Designing a minibinder against an Amycolatopsis protein

How does a small helical protein grip a surface built largely from beta strands and loops? The site in question mixes greasy side chains with a histidine, aspartates and the polar groups of the backbone, so a binder has to cover the oily parts without stranding the polar ones. The target is a mycothiol-dependent maleylpyruvate isomerase metal-binding domain-containing protein from Amycolatopsis. Every structure and binding outcome here is a computational prediction rather than a measurement.

Target sequence: MLAWQQAQSAAMLDALGAGPDAPAWLPFPGYAKTTGSWARRQAHEGAIHRLDADTANGDGTPLFDPAFAADGVDEMLTALLPFRPWTDSAATGSVLVHAADAGRVWMLELREGVPPVVADGTSATFDADVTVAGTADAVYRRIWGRPSDASVIGDVSLLEPLAAP

Starting design, 73 residues: SREEEIARLRVIAWKMVIKLIEEYGQGNPEVKKALRKLYQLTVDPNVTVEELEEFARELQALARKLKREQARQ

Predicted structure:
Amino acid sequence: MLAWQQAQSAAMLDALGAGPDAPAWLPFPGYAKTTGSWARRQAHEGAIHRLDADTANGDGTPLFDPAFAADGVDEMLTALLPFRPWTDSAATGSVLVHAADAGRVWMLELREGVPPVVADGTSATFDADVTVAGTADAVYRRIWGRPSDASVIGDVSLLEPLAAP
Amino acid sequence: SREEEIARLRVIAWKMVIKLIEEYGQGNPEVKKALRKLYQLTVDPNVTVEELEEFARELQALARKLKREQARQ
């Protein structure tokens, strides 16, 4: 297991050396097929695996730089969630996600039976039915379905459709 | 660094606004205005330490104002 993971990490480093725009295949429809997309996906897969390992050992201290954690939130909200099936969702309402130390805000509009609209917070109205807020590390954990100290204000039921698999 | 100071001040401002929401409710018009300004400053790539410090002082003044209004019937 560990030796195989180290070999996969080395392959990812070689792909990054070819530049972020070089062709690379990945099965995620929300991504361009590039080494940059692959590296991003692998970085957050590895980070969540590391978080799960640290949680099992009882270490609950923050693990992630604000910029990295905020990128993990952005990946889930913009590249992964919108490309799941939404045809059976009845949820409607607005969700605000705020990673304070990273200076990032996302606004999601949940719409019946279709993927949510996700906006970077530069044009958001900031009037939301539910808000998830905290440090980027806390929000990253929460958005990825892990235990977290992020604050949740408002209609918590609107977060159920966002649950990570 | 200046980026680290901005990140720290953003967390301070967020905690102050959350406390206002907990104490006075998100429906309070002054709290809504403070929340909107918090998000505007959060997403401003050019925000300065001085702007965030001024906002923190505004939030302190707002907290004092709302406390006085609560003490009145």
């Amino acid at each position: 297991m560990l030796a195989w993971q180290q070999a996969q990490s080395a392959a990812m480093l070689d792909a990054l050396g070819a530049g972020p725009d070089a062709p690379a295949w990945l099965p995620f429809p929300g991504y361009a097929k590039t080494t940059g997309s692959w590296a991003r996906r692998q970085a957050h897969e590895g980070a969540i695996h590391r978080l799960d390992a640290d949680t099992a050992n009882g270490d609950g201290t923050p693990l992630f730089d604000p910029a990295f954690a905020a990128d993990g939130v952005d990946e889930m909200l913009t590249a992964l969630l919108p490309f799941r099936p939404w045809t059976d969702s009845a949820a409607t309402g607005s969700v605000l996600v705020h990673a304070a130390d990273a200076g990032r805000v996302w606004m999601l509009e949940l719409r019946e039976g279709v993927p949510p609209v996700v906006a970077d917070g530069t044009s958001a109205t900031f009037d939301a039915d539910v808000t998830v807020a905290g440090t980027a590390d806390a929000v990253y954990r929460r958005i990825w379905g892990r235990p977290s100290d992020a604050s949740v204000i408002g209609d918590v039921s609107l977060l159920e459709p966002l649950a990570a698999p | 660094s200046r980026e680290e100071e901005i990140a720290r001040l953003r967390v301070i401002a967020w905690k102050m606004v959350i406390k206002l929401i907990e104490e006075y409710g998100q429906g309070n018009p002054e709290v809504k205005k403070a929340l909107r300004k918090l998000y505007q400053l959060t997403v401003d790539p050019n925000v300065t330490v001085e702007e965030l410090e001024e906002f923190a002082r505004e939030l302190q003044a707002l907290a004092r104002k709302l406390k006085r209004e609560q003490a009145r019937q």

The binder begins with two helices facing the target. The first lays Ala7 and Val11 against the target's Asp101, Trp14 near its His98, and Ile18 and Ile21 against its Ile153. The second meets the target's Leu96, His98, Gly103, Val105 and Phe126. Each trial changes binder residues in the best design so far.

1. Could Ile18 to Tyr, together with Arg36 to Trp, tighten the predicted hold on the target? No, it loosens. Ile18 in the first helix rests on the target's Ile153, and Arg36 in the second on its Phe126, but the variant cannot be placed reliably. Two bulky rings may crowd the interface, though neither can be blamed individually.

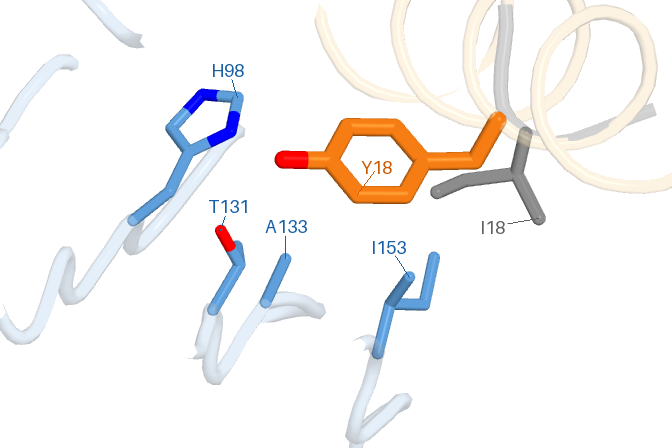
Ile18 to Tyr near the target's His98, Thr131, Ala133 and Ile153, with the old side chain gray, the new one orange and target residues blue. Dashes in these pictures mark polar contacts in a single prediction; the text goes by what most predictions agree on, which may be fewer bonds.

2. Would Gln26 to Arg be worth keeping? Not especially; predicted binding barely changes. Gln26, in a binder loop, only grazes the target's Ala128 and Ile153. Arginine hydrogen-bonds to the backbone of the target's Phe126, while the binder's Trp14 loses contact with His98, so gain and loss may cancel. Gln26 stays.

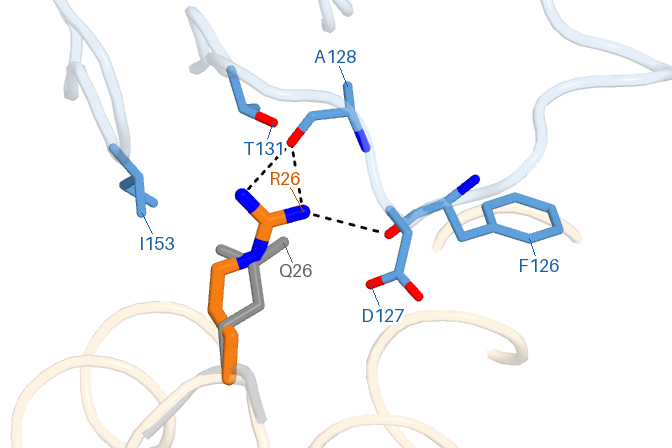
Gln26 to Arg beside the target's Phe126, Asp127 and Ala128.

3. Is predicted binding worse or better with Tyr39 to Met? Neither. This second-helix position covers the target's Leu96, His98 and Phe126 with either side chain, and the binder's Ile18 picks up Ser151. Flexible methionine apparently supplies enough nonpolar surface to replace the ring, but with no advantage it is set aside.

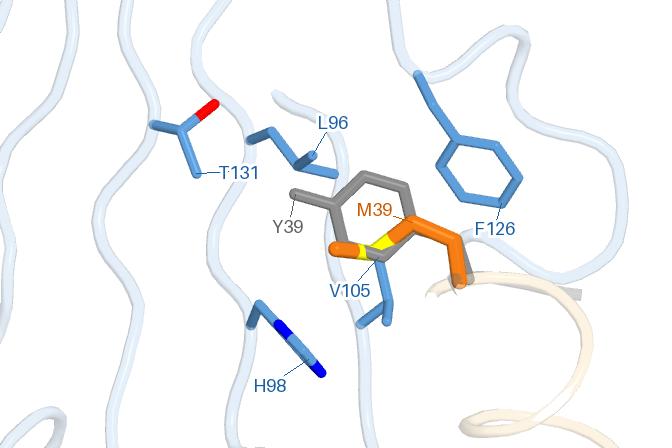
Tyr39 to Met among the target's Leu96, His98 and Phe126.

4. True or false: the Leu38 to Ala variant is predicted to bind less tightly than the best design so far. False; the two are roughly equal. Leu38, in the second helix, leans on the target's His98, while alanine makes no lasting contact. The binder's Trp14 gains a hydrogen bond to His98 and Ile18 reaches Ser151, perhaps compensating. Leucine seems dispensable, though this change is not adopted.

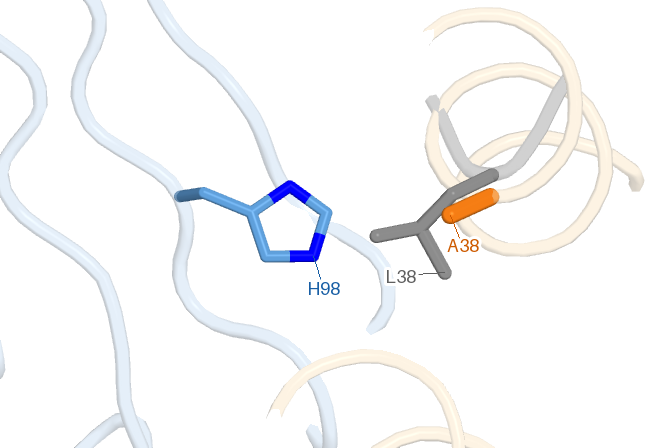
Leu38 to Ala next to the target's His98.

5. Suppose Trp14 to His and Gln26 to Lys are introduced together. What happens? Predicted binding improves, and both are carried forward. Histidine meets the same target residues as tryptophan (His98, Ala100, Ala133 and Gly134) with a smaller, more polar ring. Lysine turns a glancing loop contact into a hydrogen bond with the backbone of the target's Ala128, plausible chemistry for an amine near a carbonyl. Either change, or both, could account for the gain.

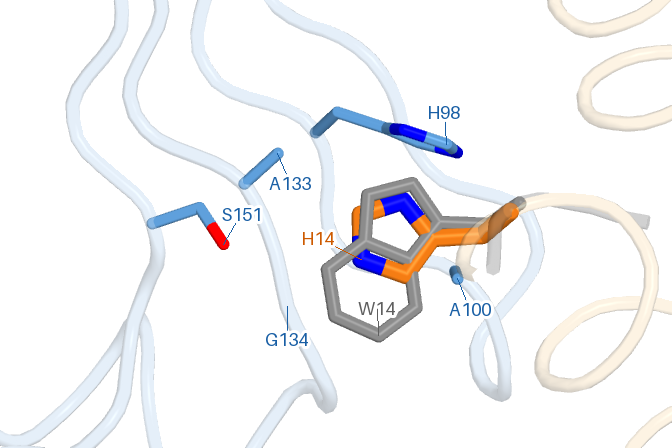
Trp14 to His among the target's His98, Ala100, Ala133 and Gly134.

6. In which direction does Leu35 to Met push predicted binding? Nowhere much, so leucine remains. In the second helix, methionine settles against the target's Phe126, which leucine only brushes, and the binder's Ile18 gains Ser151. However, the binder's Arg10, His14 and Thr42 lose the target's Gly103, His98 and Val105, respectively. Better local packing may be paid for elsewhere.

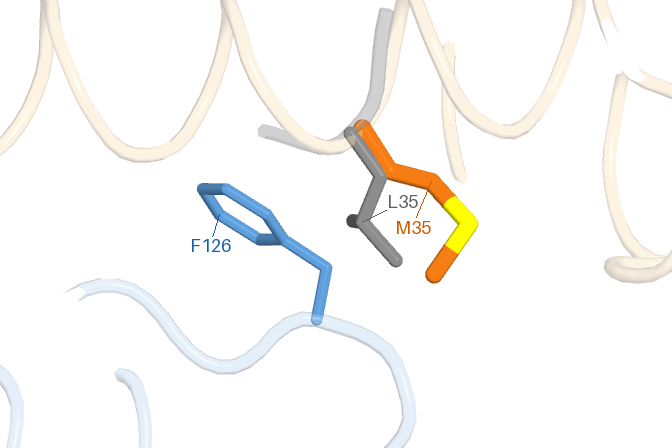
Leu35 to Met beside the target's Phe126.

7. Could Tyr39 to Leu give the binder a tighter hold? No, the modelled hold stays similar. Leucine keeps the target's Leu96 and His98 but trades Phe126 for Ala124, while the binder's Lys32 takes up contact with Phe126. As with methionine, a sizeable hydrophobic side chain appears sufficient. Tyrosine is retained.

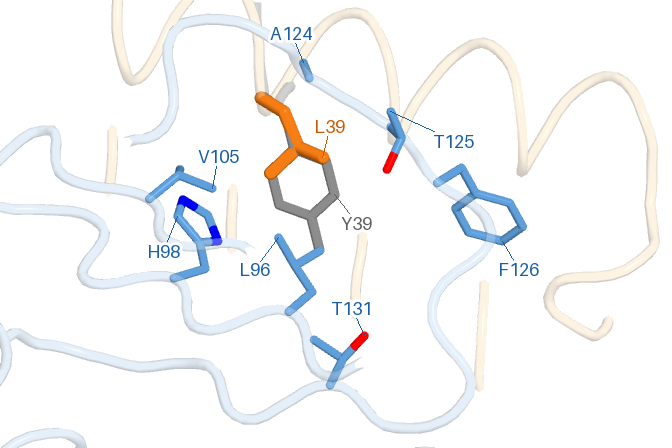
Tyr39 to Leu near the target's Leu96, His98, Ala124 and Phe126.

8. Would Ala7 to Leu be worth adopting? No, predicted binding declines sharply. Alanine's methyl group, early in the first helix, sits against the target's Asp101, and with leucine no dependable arrangement of the complex emerges. There may be too little room, and a larger greasy group makes a poor neighbor for a charged carboxylate.

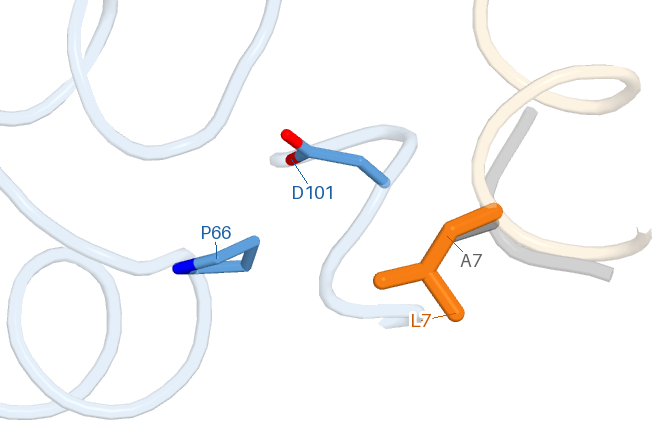
Ala7 to Leu near the target's Pro66 and Asp101.

9. Is modelled binding worse or better with Val11 to Phe? Much worse. Val11 lies one helical turn from Ala7 and touches the same target residue, Asp101. Phenylalanine leaves the binder's position uncertain, so no new contacts can be read. A rigid ring probably overfills a space that suits compact valine.

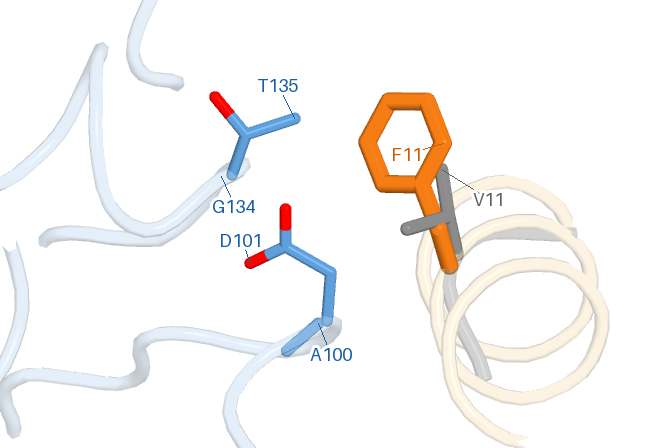
Val11 to Phe near the target's Ala100, Asp101, Gly134 and Thr135.

10. True or false: the Arg10 to His variant is expected to bind less tightly than the best design so far. True, and by a wide margin. Arg10 reaches from the first helix to lie against the target's Gly103, whereas the histidine variant finds no convincing fit. Glycine has no side chain to meet a partner halfway, so arginine's length may matter, as may its positive charge near the target's Asp101.

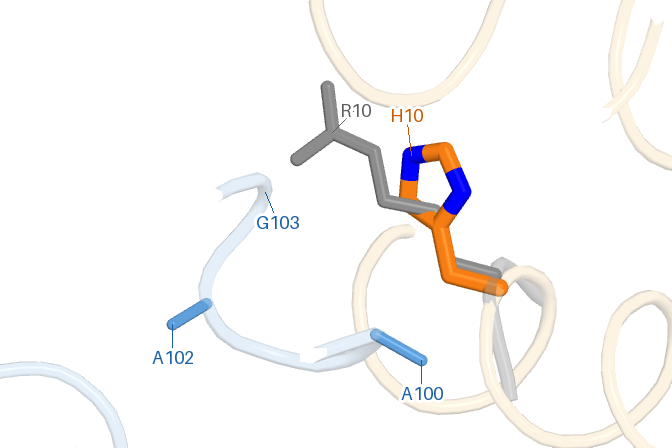
Arg10 to His beside the target's Ala100, Ala102 and Gly103.

11. Suppose Arg10 to His is paired with Arg36 to Gln. What happens to binding? It is predicted to weaken greatly. In the best design so far, Arg10 touches the target's Gly103 and Arg36 just skims Phe126; with both replaced, the docking is unreliable. Histidine at position 10 does comparable harm alone, so all we learn about glutamine is that it offers no rescue.

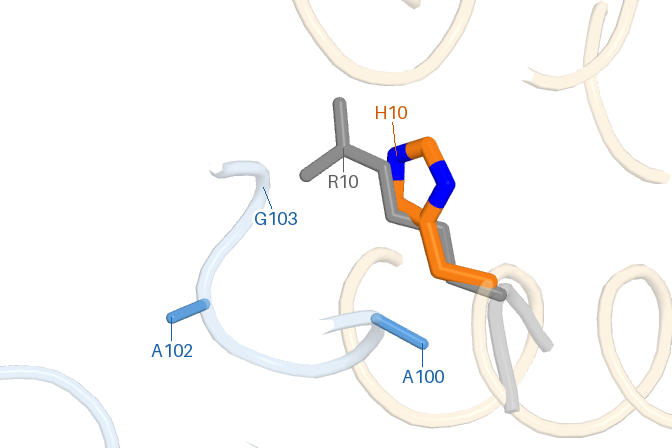
Arg10 to His, from the paired changes, near the target's Ala100, Ala102 and Gly103.

12. Which way does Arg36 to Lys move predicted binding? It stays about level. Lysine keeps the positive charge but gives up the faint touch on the target's Phe126, and the binder's Thr42 slips off Val105. Arginine's contact seems to contribute little, although nothing is gained by replacing it, and it stays.

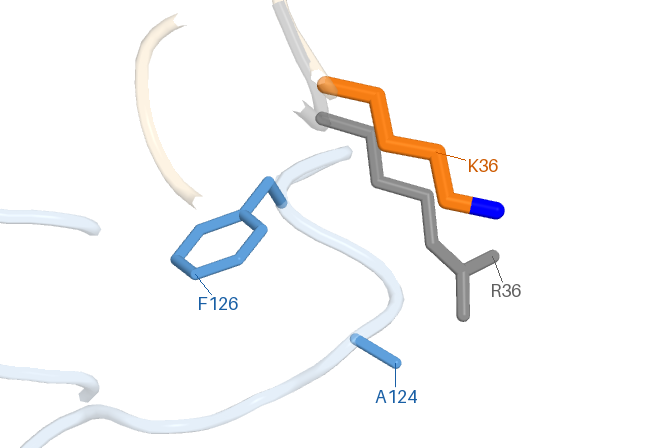
Arg36 to Lys near the target's Ala124 and Phe126.

13. Could His14 to Arg strengthen the binder's hold? No, the predicted hold is far looser. His14 nestles among the target's His98, Ala100, Ala133 and Gly134, and with arginine the binder has no well-defined seat. Since tryptophan and histidine both sit here, the patch may prefer a flat ring to a long, charged chain.

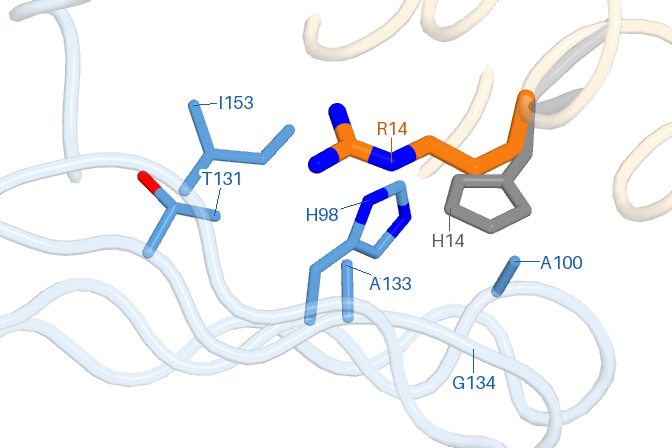
His14 to Arg among the target's His98, Ala100, Ala133 and Gly134.

14. Would Ala7 to Val and Thr42 to Val be worth keeping as a pair? No, computed binding drops steeply. Ala7 abuts the target's Asp101, while Thr42, in the second helix, hydrogen-bonds to His98 and also rests on Gly103 and Val105. The variant yields no trustworthy complex. Valine mimics threonine's shape without its hydroxyl, so it cannot make that side-chain bond, but added bulk at position 7 is also suspect after trial 8.

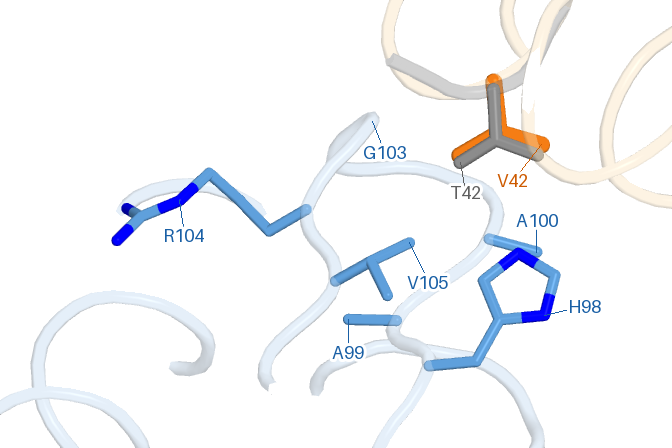
Thr42 to Val beside the target's His98, Gly103 and Val105.

15. Is predicted binding worse or better with Leu38 to Gln? Better, and the change is kept. Glutamine touches the target's His98 more lightly than leucine does. Along the first helix, Arg10 gains the target's Ala100, Val11 gains Thr135 and Ile18 gains Ser151, though His14 loses His98 and Thr42 loses Val105. A polar side chain may let the binder settle more favorably. Removing leucine is probably not the whole story, since alanine brings no gain in trial 4.

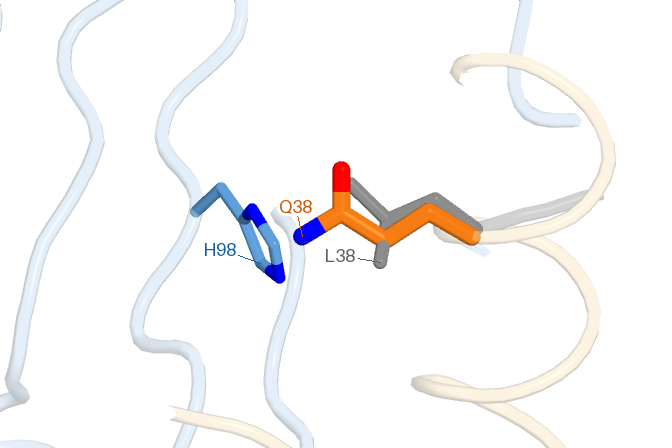
Leu38 to Gln next to the target's His98.

16. True or false: the Leu35 to Asn variant is predicted to bind less tightly than the best design so far. False; it is expected to bind more tightly, and asparagine is adopted. Leucine's slight contact with the target's Phe126 disappears, with no steady replacement, while the binder's Thr42 regains Val105. The contacts explain little here. Given methionine's neutral result, this position may be better off small and polar than reaching for Phe126.

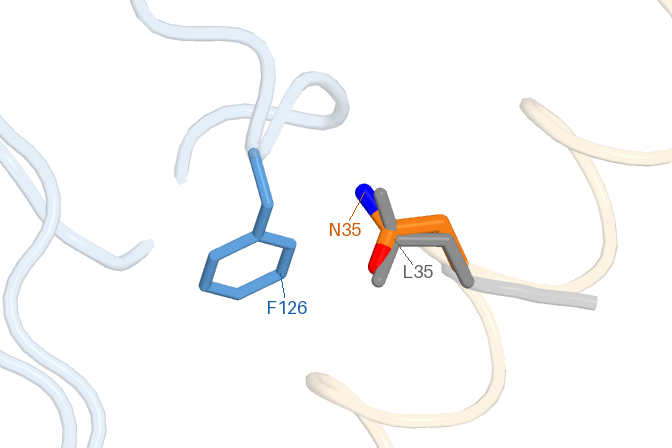
Leu35 to Asn near the target's Phe126.

The best design overall carries Trp14 to His, Gln26 to Lys, Leu35 to Asn and Leu38 to Gln. Its predicted binding is far better than that of the starting design, and its interface is modelled with confidence.

Final design: SREEEIARLRVIAHKMVIKLIEEYGKGNPEVKKANRKQYQLTVDPNVTVEELEEFARELQALARKLKREQARQ

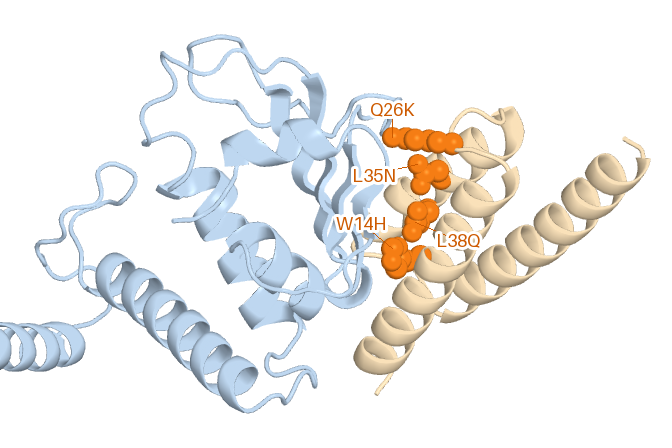
The final complex, with the target pale blue, the binder pale orange and the side chains that differ from the start as orange spheres.

So what does this target want? On the binder's first helix, the predictions favor small side chains at positions 7 and 11 against the target's Asp101, arginine at 10 over Ala100 and Gly103, and a ring at 14 beside Ala133 and Gly134. Ile18 and Ile21 provide hydrophobic cover for the target's Ile153. In the loop, Lys26 bonds to the target's backbone, though its benefit cannot be separated from that of His14.

On the second helix, the predictions favor a substantial hydrophobic residue at 39, where tyrosine, methionine and leucine all serve. Thr42 keeps its hydrogen bond to the target's His98 and joins Val43 against Val105, although neither is tested alone. Positions 35 and 38 do best with polar amides. The changes the predictions warn against are added bulk at 7 or 11, histidine at 10, arginine at 14, and the pairing of large aromatics at 18 and 36.